# Side-chain swaps in a nanobody against ribosomal protein bS20

The target was bS20, a protein of the small ribosomal subunit, from Nitrospirota. The nanobody's site lay mainly along its last helix, where arginines sit beside nonpolar side chains, and extended to a neighboring helix and the C-terminal tail. Nothing was measured in a lab: every structure and every effect was a computed prediction.

Target sequence: MPVVHKSTIRRARQSVKRHDRNRATLGALKSLVKKVQAAVAEKKIEDATVSLRQATSALGKAVTKGVMKPNTASRRIARLTLHVNSLSASRS

Starting nanobody: EVQLVESGGGLVQPGRSLTLSCAASGFSSPILNDGWYRQAPGKQRELVAIIVDDETEYADSVKGRFTISRDNAKNSIYLQMNSLRPEDTALYYCAAMEPLSIKLYWGQGTQVTVSS

Predicted starting complex, target first:
Amino acid sequence: MPVVHKSTIRRARQSVKRHDRNRATLGALKSLVKKVQAAVAEKKIEDATVSLRQATSALGKAVTKGVMKPNTASRRIARLTLHVNSLSASRS
Amino acid sequence: EVQLVESGGGLVQPGRSLTLSCAASGFSSPILNDGWYRQAPGKQRELVAIIVDDETEYADSVKGRFTISRDNAKNSIYLQMNSLRPEDTALYYCAAMEPLSIKLYWGQGTQVTVSS
Repeated sequence: MPVVHKSTIRRARQSVKRHDRNRATLGALKSLVKKVQAAVAEKKIEDATVSLRQATSALGKAVTKGVMKPNTASRRIARLTLHVNSLSASRS
Repeated sequence: EVQLVESGGGLVQPGRSLTLSCAASGFSSPILNDGWYRQAPGKQRELVAIIVDDETEYADSVKGRFTISRDNAKNSIYLQMNSLRPEDTALYYCAAMEPLSIKLYWGQGTQVTVSS
């Protein structure tokens, strides 16, 4: 008879590993998003622009890796971009 | 190619309403990620309202008075402005972007003047 208990344990352990990697990846993305938001709040236009490019690149990679759905990444990029563009010092 | 055309601005009395429209053309996909900005003379540009997919966000100064909405069939974005005040006087701009992009396209703006 197949040992359902052992195969169930292996699937559970693999699920935990995937969950932990996904959580770490999403945690790193959250940190990048917070960096953009802080730069906008402090009105640091240059830092906000650089951080936006970093966050956008990371969100795109997360989509490519299957960690994040394309629509979720698009909404995140859009909100960050719209807020960064509220900074007006370089647009006369 | 890509165009955003604002309309609906004008001179109105305090307490009245206006609806601004932003017609989009030339985008490769339906617009989903939009914002309205305003700038009064001598002041910094302000983000007034965002609509991203179906989620909205507003500046504190306009919450409860302004409503952003989108009509995908018409590729248009609207800003309903109620209970207008002299402080809302500004040139209003719409902005939109393609999915997964940080490139914003801007309209030329429409003037809103709130005065007696």

Numbering runs sequentially along each chain and follows no antibody scheme.

## 1. Methionine 97 to leucine

Swapping methionine 97 to leucine, in the binder's CDR3, was predicted to leave the complex about as stable as with the starting design. Methionine rested against target Ala78 and Thr81. Leucine kept both and reached target Leu82, but binder Leu104 lost its contact with that residue, so the gain and loss may have canceled. Met97 stayed.

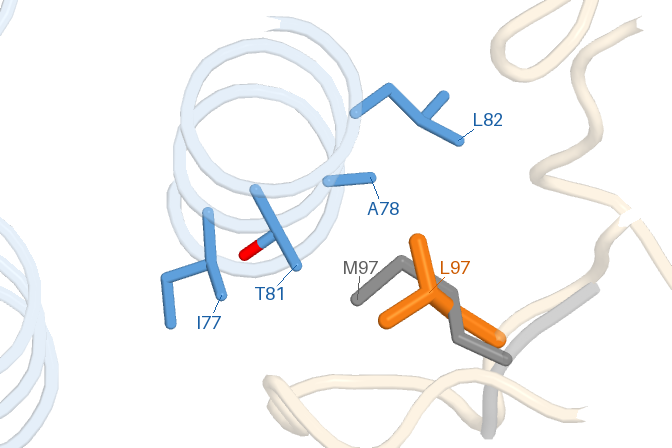
Methionine 97 to leucine, with the old side chain in gray, the new one in orange, and target Ile77, Ala78, Thr81 and Leu82 in blue. These views use one predicted model apiece and draw its polar contacts as dashes; the text counts only contacts that most of the models share.

## 2. Leucine 104 to valine

Changing leucine 104 to valine, also in CDR3, was predicted to stabilize the complex. Leucine had pressed against target Thr81, Leu82 and Asn85, whereas valine only grazed Thr81 and Asn85, and binder Met97 now reached Leu82. Valine branches at its beta carbon, next to the backbone, and that shape may have suited the position despite making less direct contact. This became the best design so far.

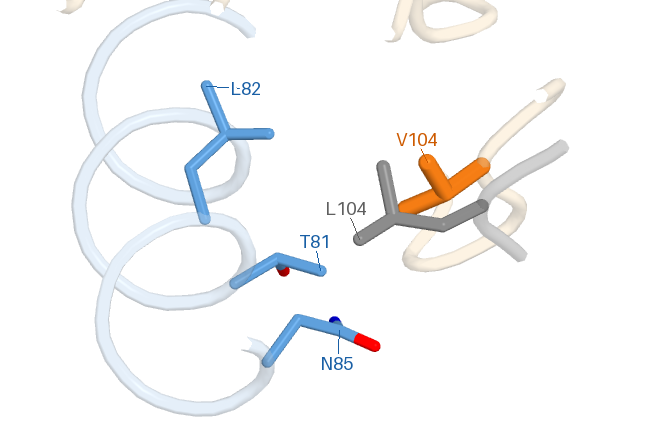
Leucine 104 to valine, beside target Thr81, Leu82 and Asn85.

## 3. Valine 52 to lysine

In CDR2, valine 52 to lysine was predicted to destabilize the complex severely. Valine had lain against target Arg75 and Arg79. The variant could not be placed reliably, so its contacts were unknown, but a positive charge between those arginines would plausibly be repelled. The swap was dropped.

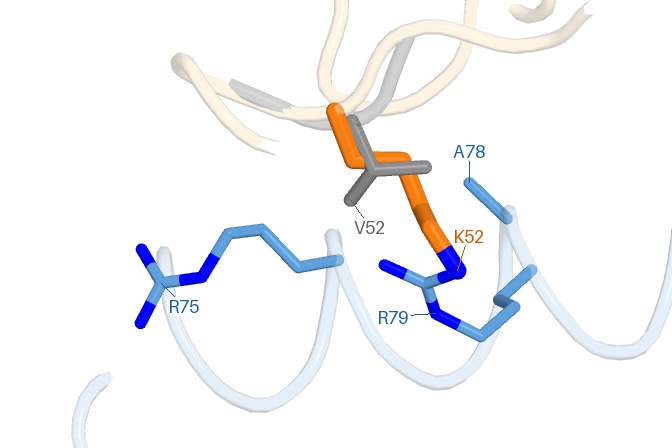
Valine 52 to lysine, laid onto the earlier design's pose, with target Arg75, Ala78 and Arg79.

## 4. Methionine 97 to glutamine

Predicted stability hardly moved on swapping methionine 97 to glutamine. The polar but similarly long side chain met the same target residues, Ala78, Thr81 and Leu82, while binder Leu100 lost its backbone hydrogen bond to target Ser74. Methionine's greasy character apparently added little here, but the best design so far kept it.

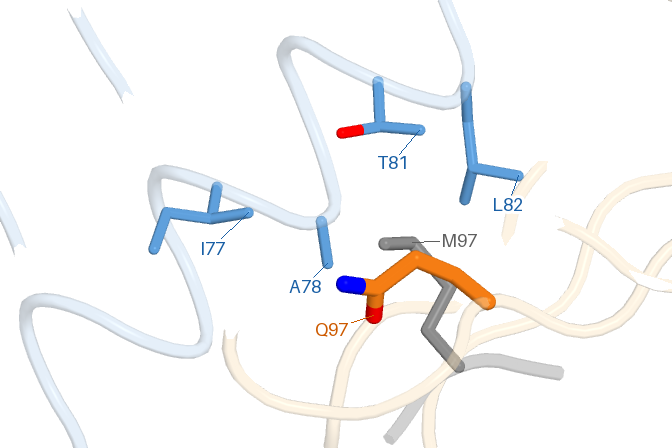
Methionine 97 to glutamine, near target Ile77, Ala78, Thr81 and Leu82.

## 5. Valine 52 to isoleucine

Taking valine 52 to isoleucine was predicted to stabilize the complex, and this design became the best so far. Isoleucine held on to target Arg75 and Arg79 and also touched Ala78. An arginine has a hydrocarbon stalk beneath its charged tip, so the extra carbon probably helped fill a largely nonpolar patch. Farther away, binder Gly107 and Gln108 gained backbone hydrogen bonds to target Arg91, which may also have contributed.

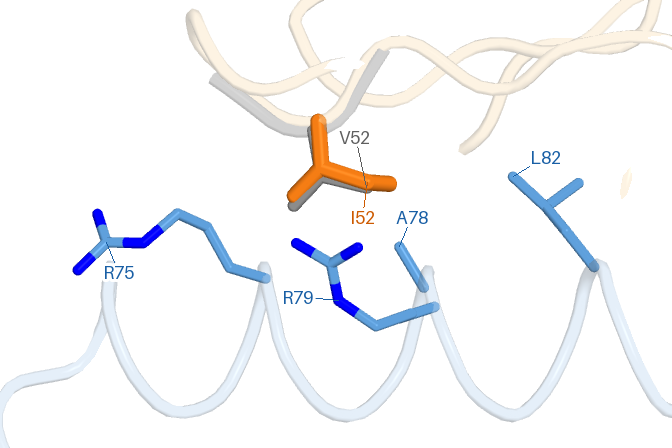
Valine 52 to isoleucine, among target Arg75, Ala78, Arg79 and Leu82.

## 6. Methionine 97 to alanine

Shortening methionine 97 to alanine had a stabilizing effect on the predicted complex. Methionine had reached target Ala78, Thr81 and Leu82, while alanine met only Ala78. Elsewhere, binder Asn33 gained contact with target Arg75, and binder Leu100 with target Pro70. Since leucine and glutamine had made little difference, removing bulk may have let the surrounding loops settle against the helix. Ala97 was carried forward with Ile52 and Val104.

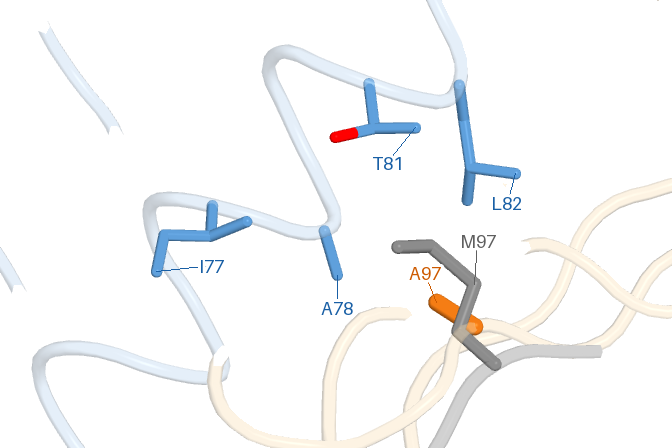
Methionine 97 to alanine, facing target Ile77, Ala78, Thr81 and Leu82.

## 7. Isoleucine 52 to glutamate

With isoleucine 52 changed to glutamate, the complex was predicted to be strongly destabilized. Isoleucine had nestled among target Arg75, Ala78 and Arg79, and no dependable arrangement emerged for the variant. An acid might seem a natural partner for arginines, yet both charges fared badly here, which suggested a need for nonpolar packing. Ile52 was retained.

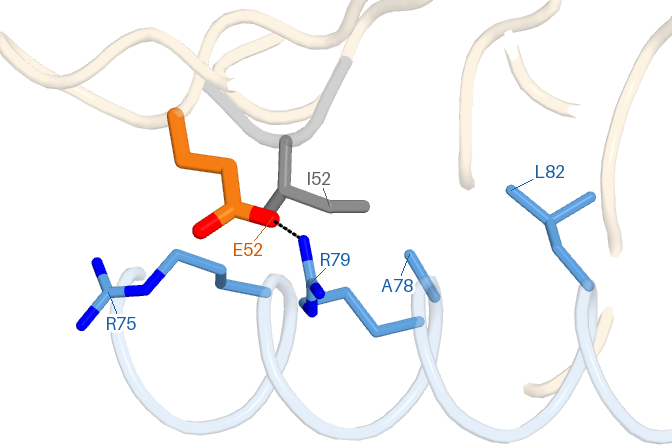
Isoleucine 52 to glutamate, with target Arg75, Ala78, Arg79 and Leu82.

## 8. Aspartate 53 to glutamate

Lengthening aspartate 53 to glutamate in CDR2 was predicted to be roughly neutral. Either acid lay against target Arg75 and formed a salt bridge with it, although binder Asn33 lost touch with that arginine after the swap. Flexible side chains could presumably absorb the extra length. Asp53 remained.

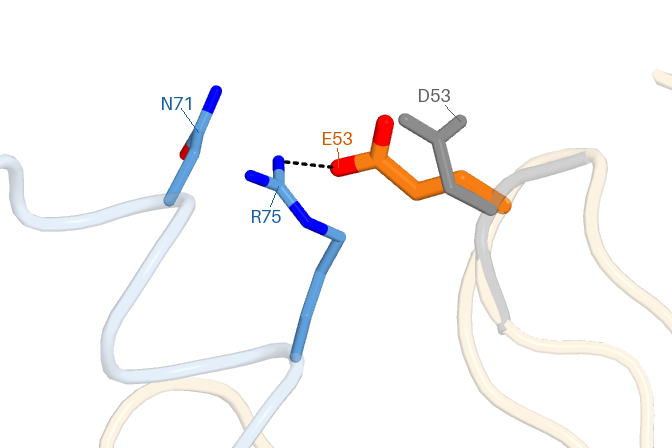
Aspartate 53 to glutamate, next to target Asn71 and Arg75.

## 9. Glutamate 57 to tryptophan

The CDR2 swap of glutamate 57 to tryptophan neither stabilized nor destabilized the predicted complex appreciably. Glutamate had formed a salt bridge with target Arg79 and a hydrogen bond with His83. Tryptophan simply leaned on His83, and binder Gly107 lost its backbone hydrogen bond to target Arg91. The broad ring may have made up for the missing polar contacts, or those may have been worth little. Glu57 was kept.

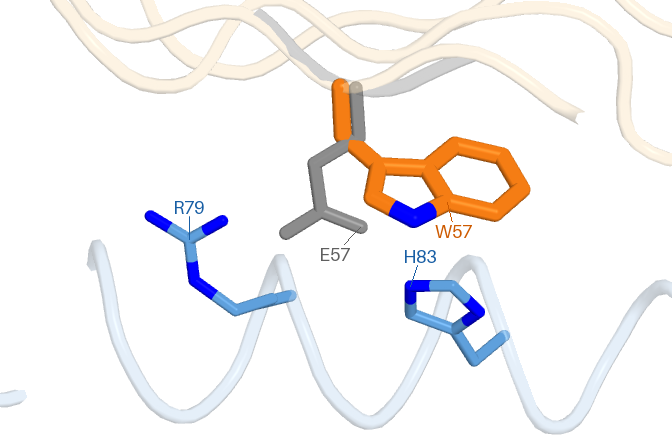
Glutamate 57 to tryptophan, alongside target Arg79 and His83.

## 10. Valine 104 to isoleucine

Going from valine 104 to isoleucine left predicted stability essentially level. In the best design so far, valine only brushed target Thr81, Leu82 and Asn85, while isoleucine sat more firmly against Thr81 and Leu82. Closer contact thus brought no clear benefit, and Val104 stayed. Both residues are beta-branched, consistent with shape mattering more than size, although leucine had been compared only while Met97 was present.

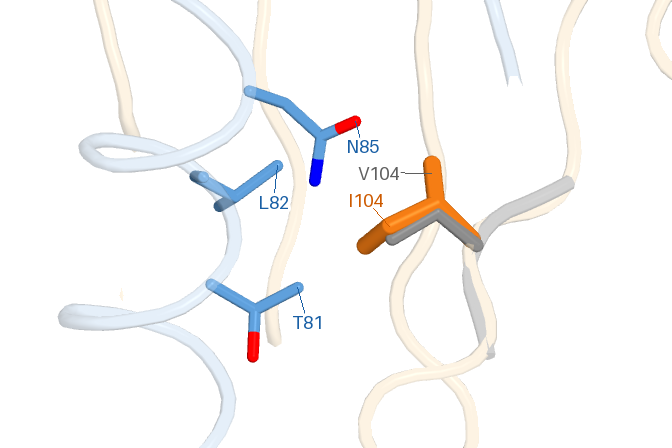
Valine 104 to isoleucine, near target Thr81, Leu82 and Asn85.

## 11. Serine 101 to tyrosine

Changing serine 101 to tyrosine in CDR3 was predicted to destabilize the complex greatly. Serine had skimmed target Ile77 and Thr81, and tyrosine found no consistent partner. Binder Ala97 gained contact with target Leu82, but binder Leu100 lost its packing against Pro70 and its backbone hydrogen bond to Ser74, and binder Asn33 parted from Arg75. The large ring probably disturbed the seating of the loop, and the swap was discarded.

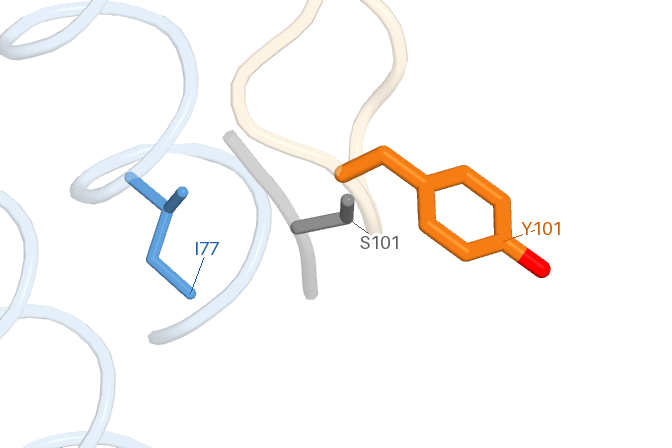
Serine 101 to tyrosine, shown with target Ile77.

## 12. Glutamate 55 to aspartate

Trimming glutamate 55 to aspartate in CDR2 made no appreciable difference to predicted stability. The shorter acid still formed the salt bridge with target Arg79, so either length seemed able to reach. The best design so far kept Glu55.

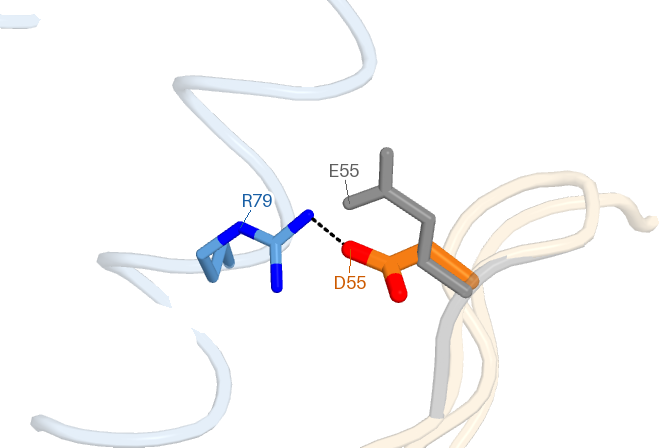
Glutamate 55 to aspartate, beside target Arg79.

## 13. Isoleucine 50 to tryptophan

For isoleucine 50 to tryptophan, in CDR2, the prediction was a sharply destabilized complex. Isoleucine had rested on target Leu82, a simple pairing of aliphatic side chains. The variant had no trustworthy placement, so contacts could not show the cause, though the rigid double ring was plausibly too big for the space. Ile50 stayed.

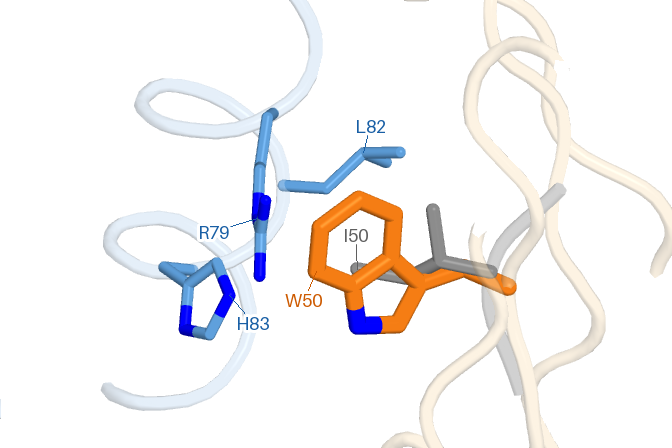
Isoleucine 50 to tryptophan, with target Arg79, Leu82 and His83.

## 14. Aspartate 53 to serine

Swapping aspartate 53 to serine was predicted to leave stability much as it was. The salt bridge with target Arg75 disappeared, and only a glancing contact remained. That charge pair evidently added little, perhaps because water competed well for both partners. Serine was not carried forward.

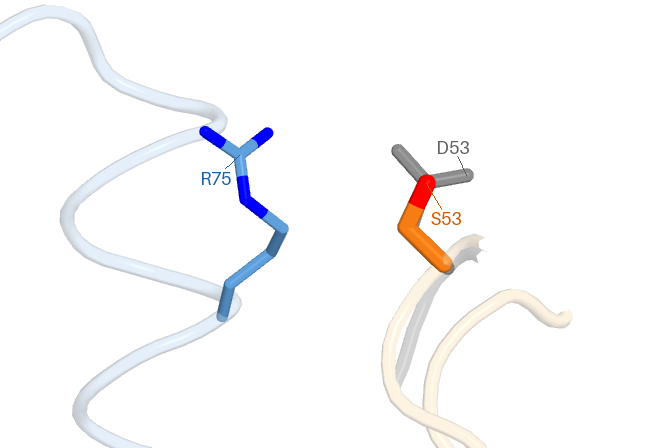
Aspartate 53 to serine, next to target Arg75.

## 15. Isoleucine 102 to threonine

In CDR3, isoleucine 102 to threonine had little effect on the complex's predicted stability. Both side chains lay against target Leu52 and Thr56 on the neighboring helix. Threonine is more polar but keeps a beta branch and a methyl group, which may have been enough. Ile102 was retained.

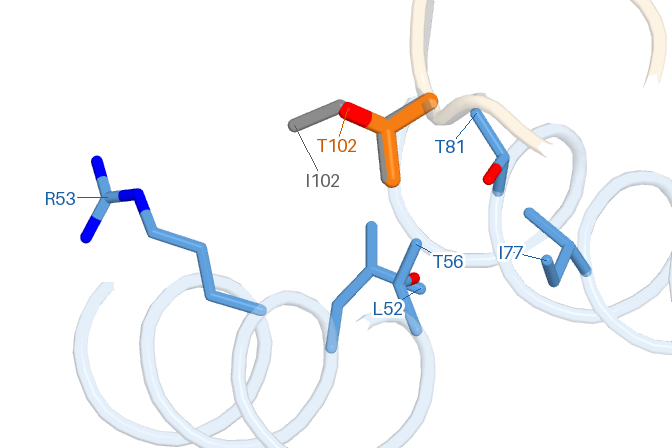
Isoleucine 102 to threonine, with target Leu52, Arg53, Thr56, Ile77 and Thr81.

## 16. Isoleucine 50 to leucine

Switching isoleucine 50 to leucine gave a complex predicted to be about equally stable. The contact shifted from target Leu82 to the adjacent His83. Set beside the tryptophan result, this suggested that moderate size mattered more than the exact partner. Ile50 remained.

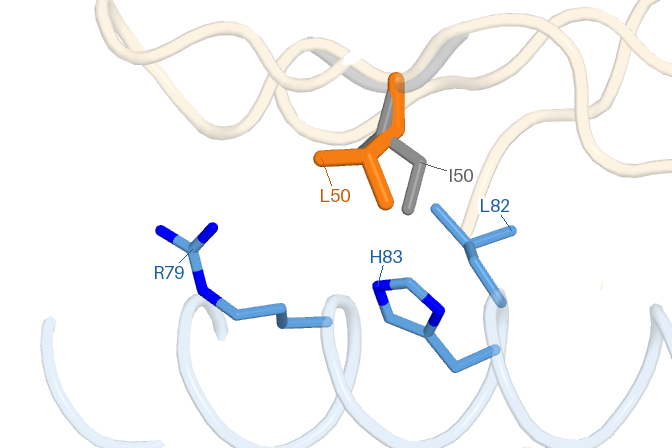
Isoleucine 50 to leucine, facing target Arg79, Leu82 and His83.

## The best design overall

Design 6 ranked highest, combining valine 52 to isoleucine, methionine 97 to alanine and leucine 104 to valine. Its interface was modelled with confidence, and the complex was predicted to be far more stable than the starting one.

Final nanobody: EVQLVESGGGLVQPGRSLTLSCAASGFSSPILNDGWYRQAPGKQRELVAIIIDDETEYADSVKGRFTISRDNAKNSIYLQMNSLRPEDTALYYCAAAEPLSIKVYWGQGTQVTVSS

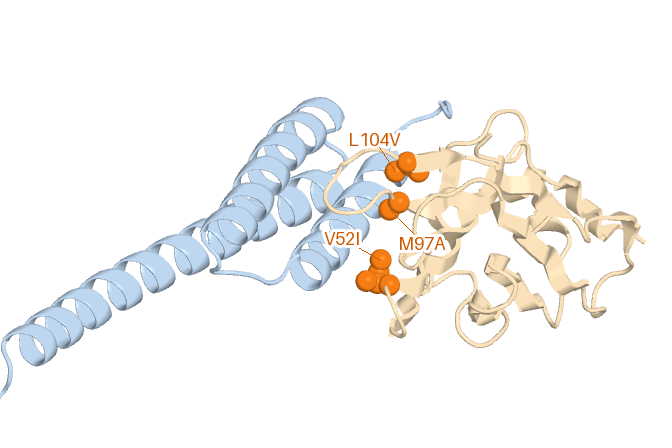
The whole final complex, with the target pale blue, the binder pale orange and the changed side chains Ile52, Ala97 and Val104 as orange spheres.

## What this target wants from a binder

The predictions favored a branched nonpolar residue at binder position 52, with isoleucine the best tried, against target Arg75, Ala78 and Arg79. They also favored a medium aliphatic residue at 50, near target Leu82 and His83. In CDR3 they leaned toward alanine at 97, a small residue such as serine at 101, and valine or isoleucine at 104.

Binder acids at 53, 55 and 57 paired with target Arg75 and Arg79, although the charge at either 53 or 57 could be given up, and position 102 accepted isoleucine or threonine. Binder Asn33 and Leu100 also met the last helix, while framework residues including Tyr37, Arg45 and Trp106 held its end and the tail. These were never varied, so their preferences remained unknown.

The predictions argued most strongly against a charge of either sign at position 52 and a bulky aromatic ring at 50 or 101.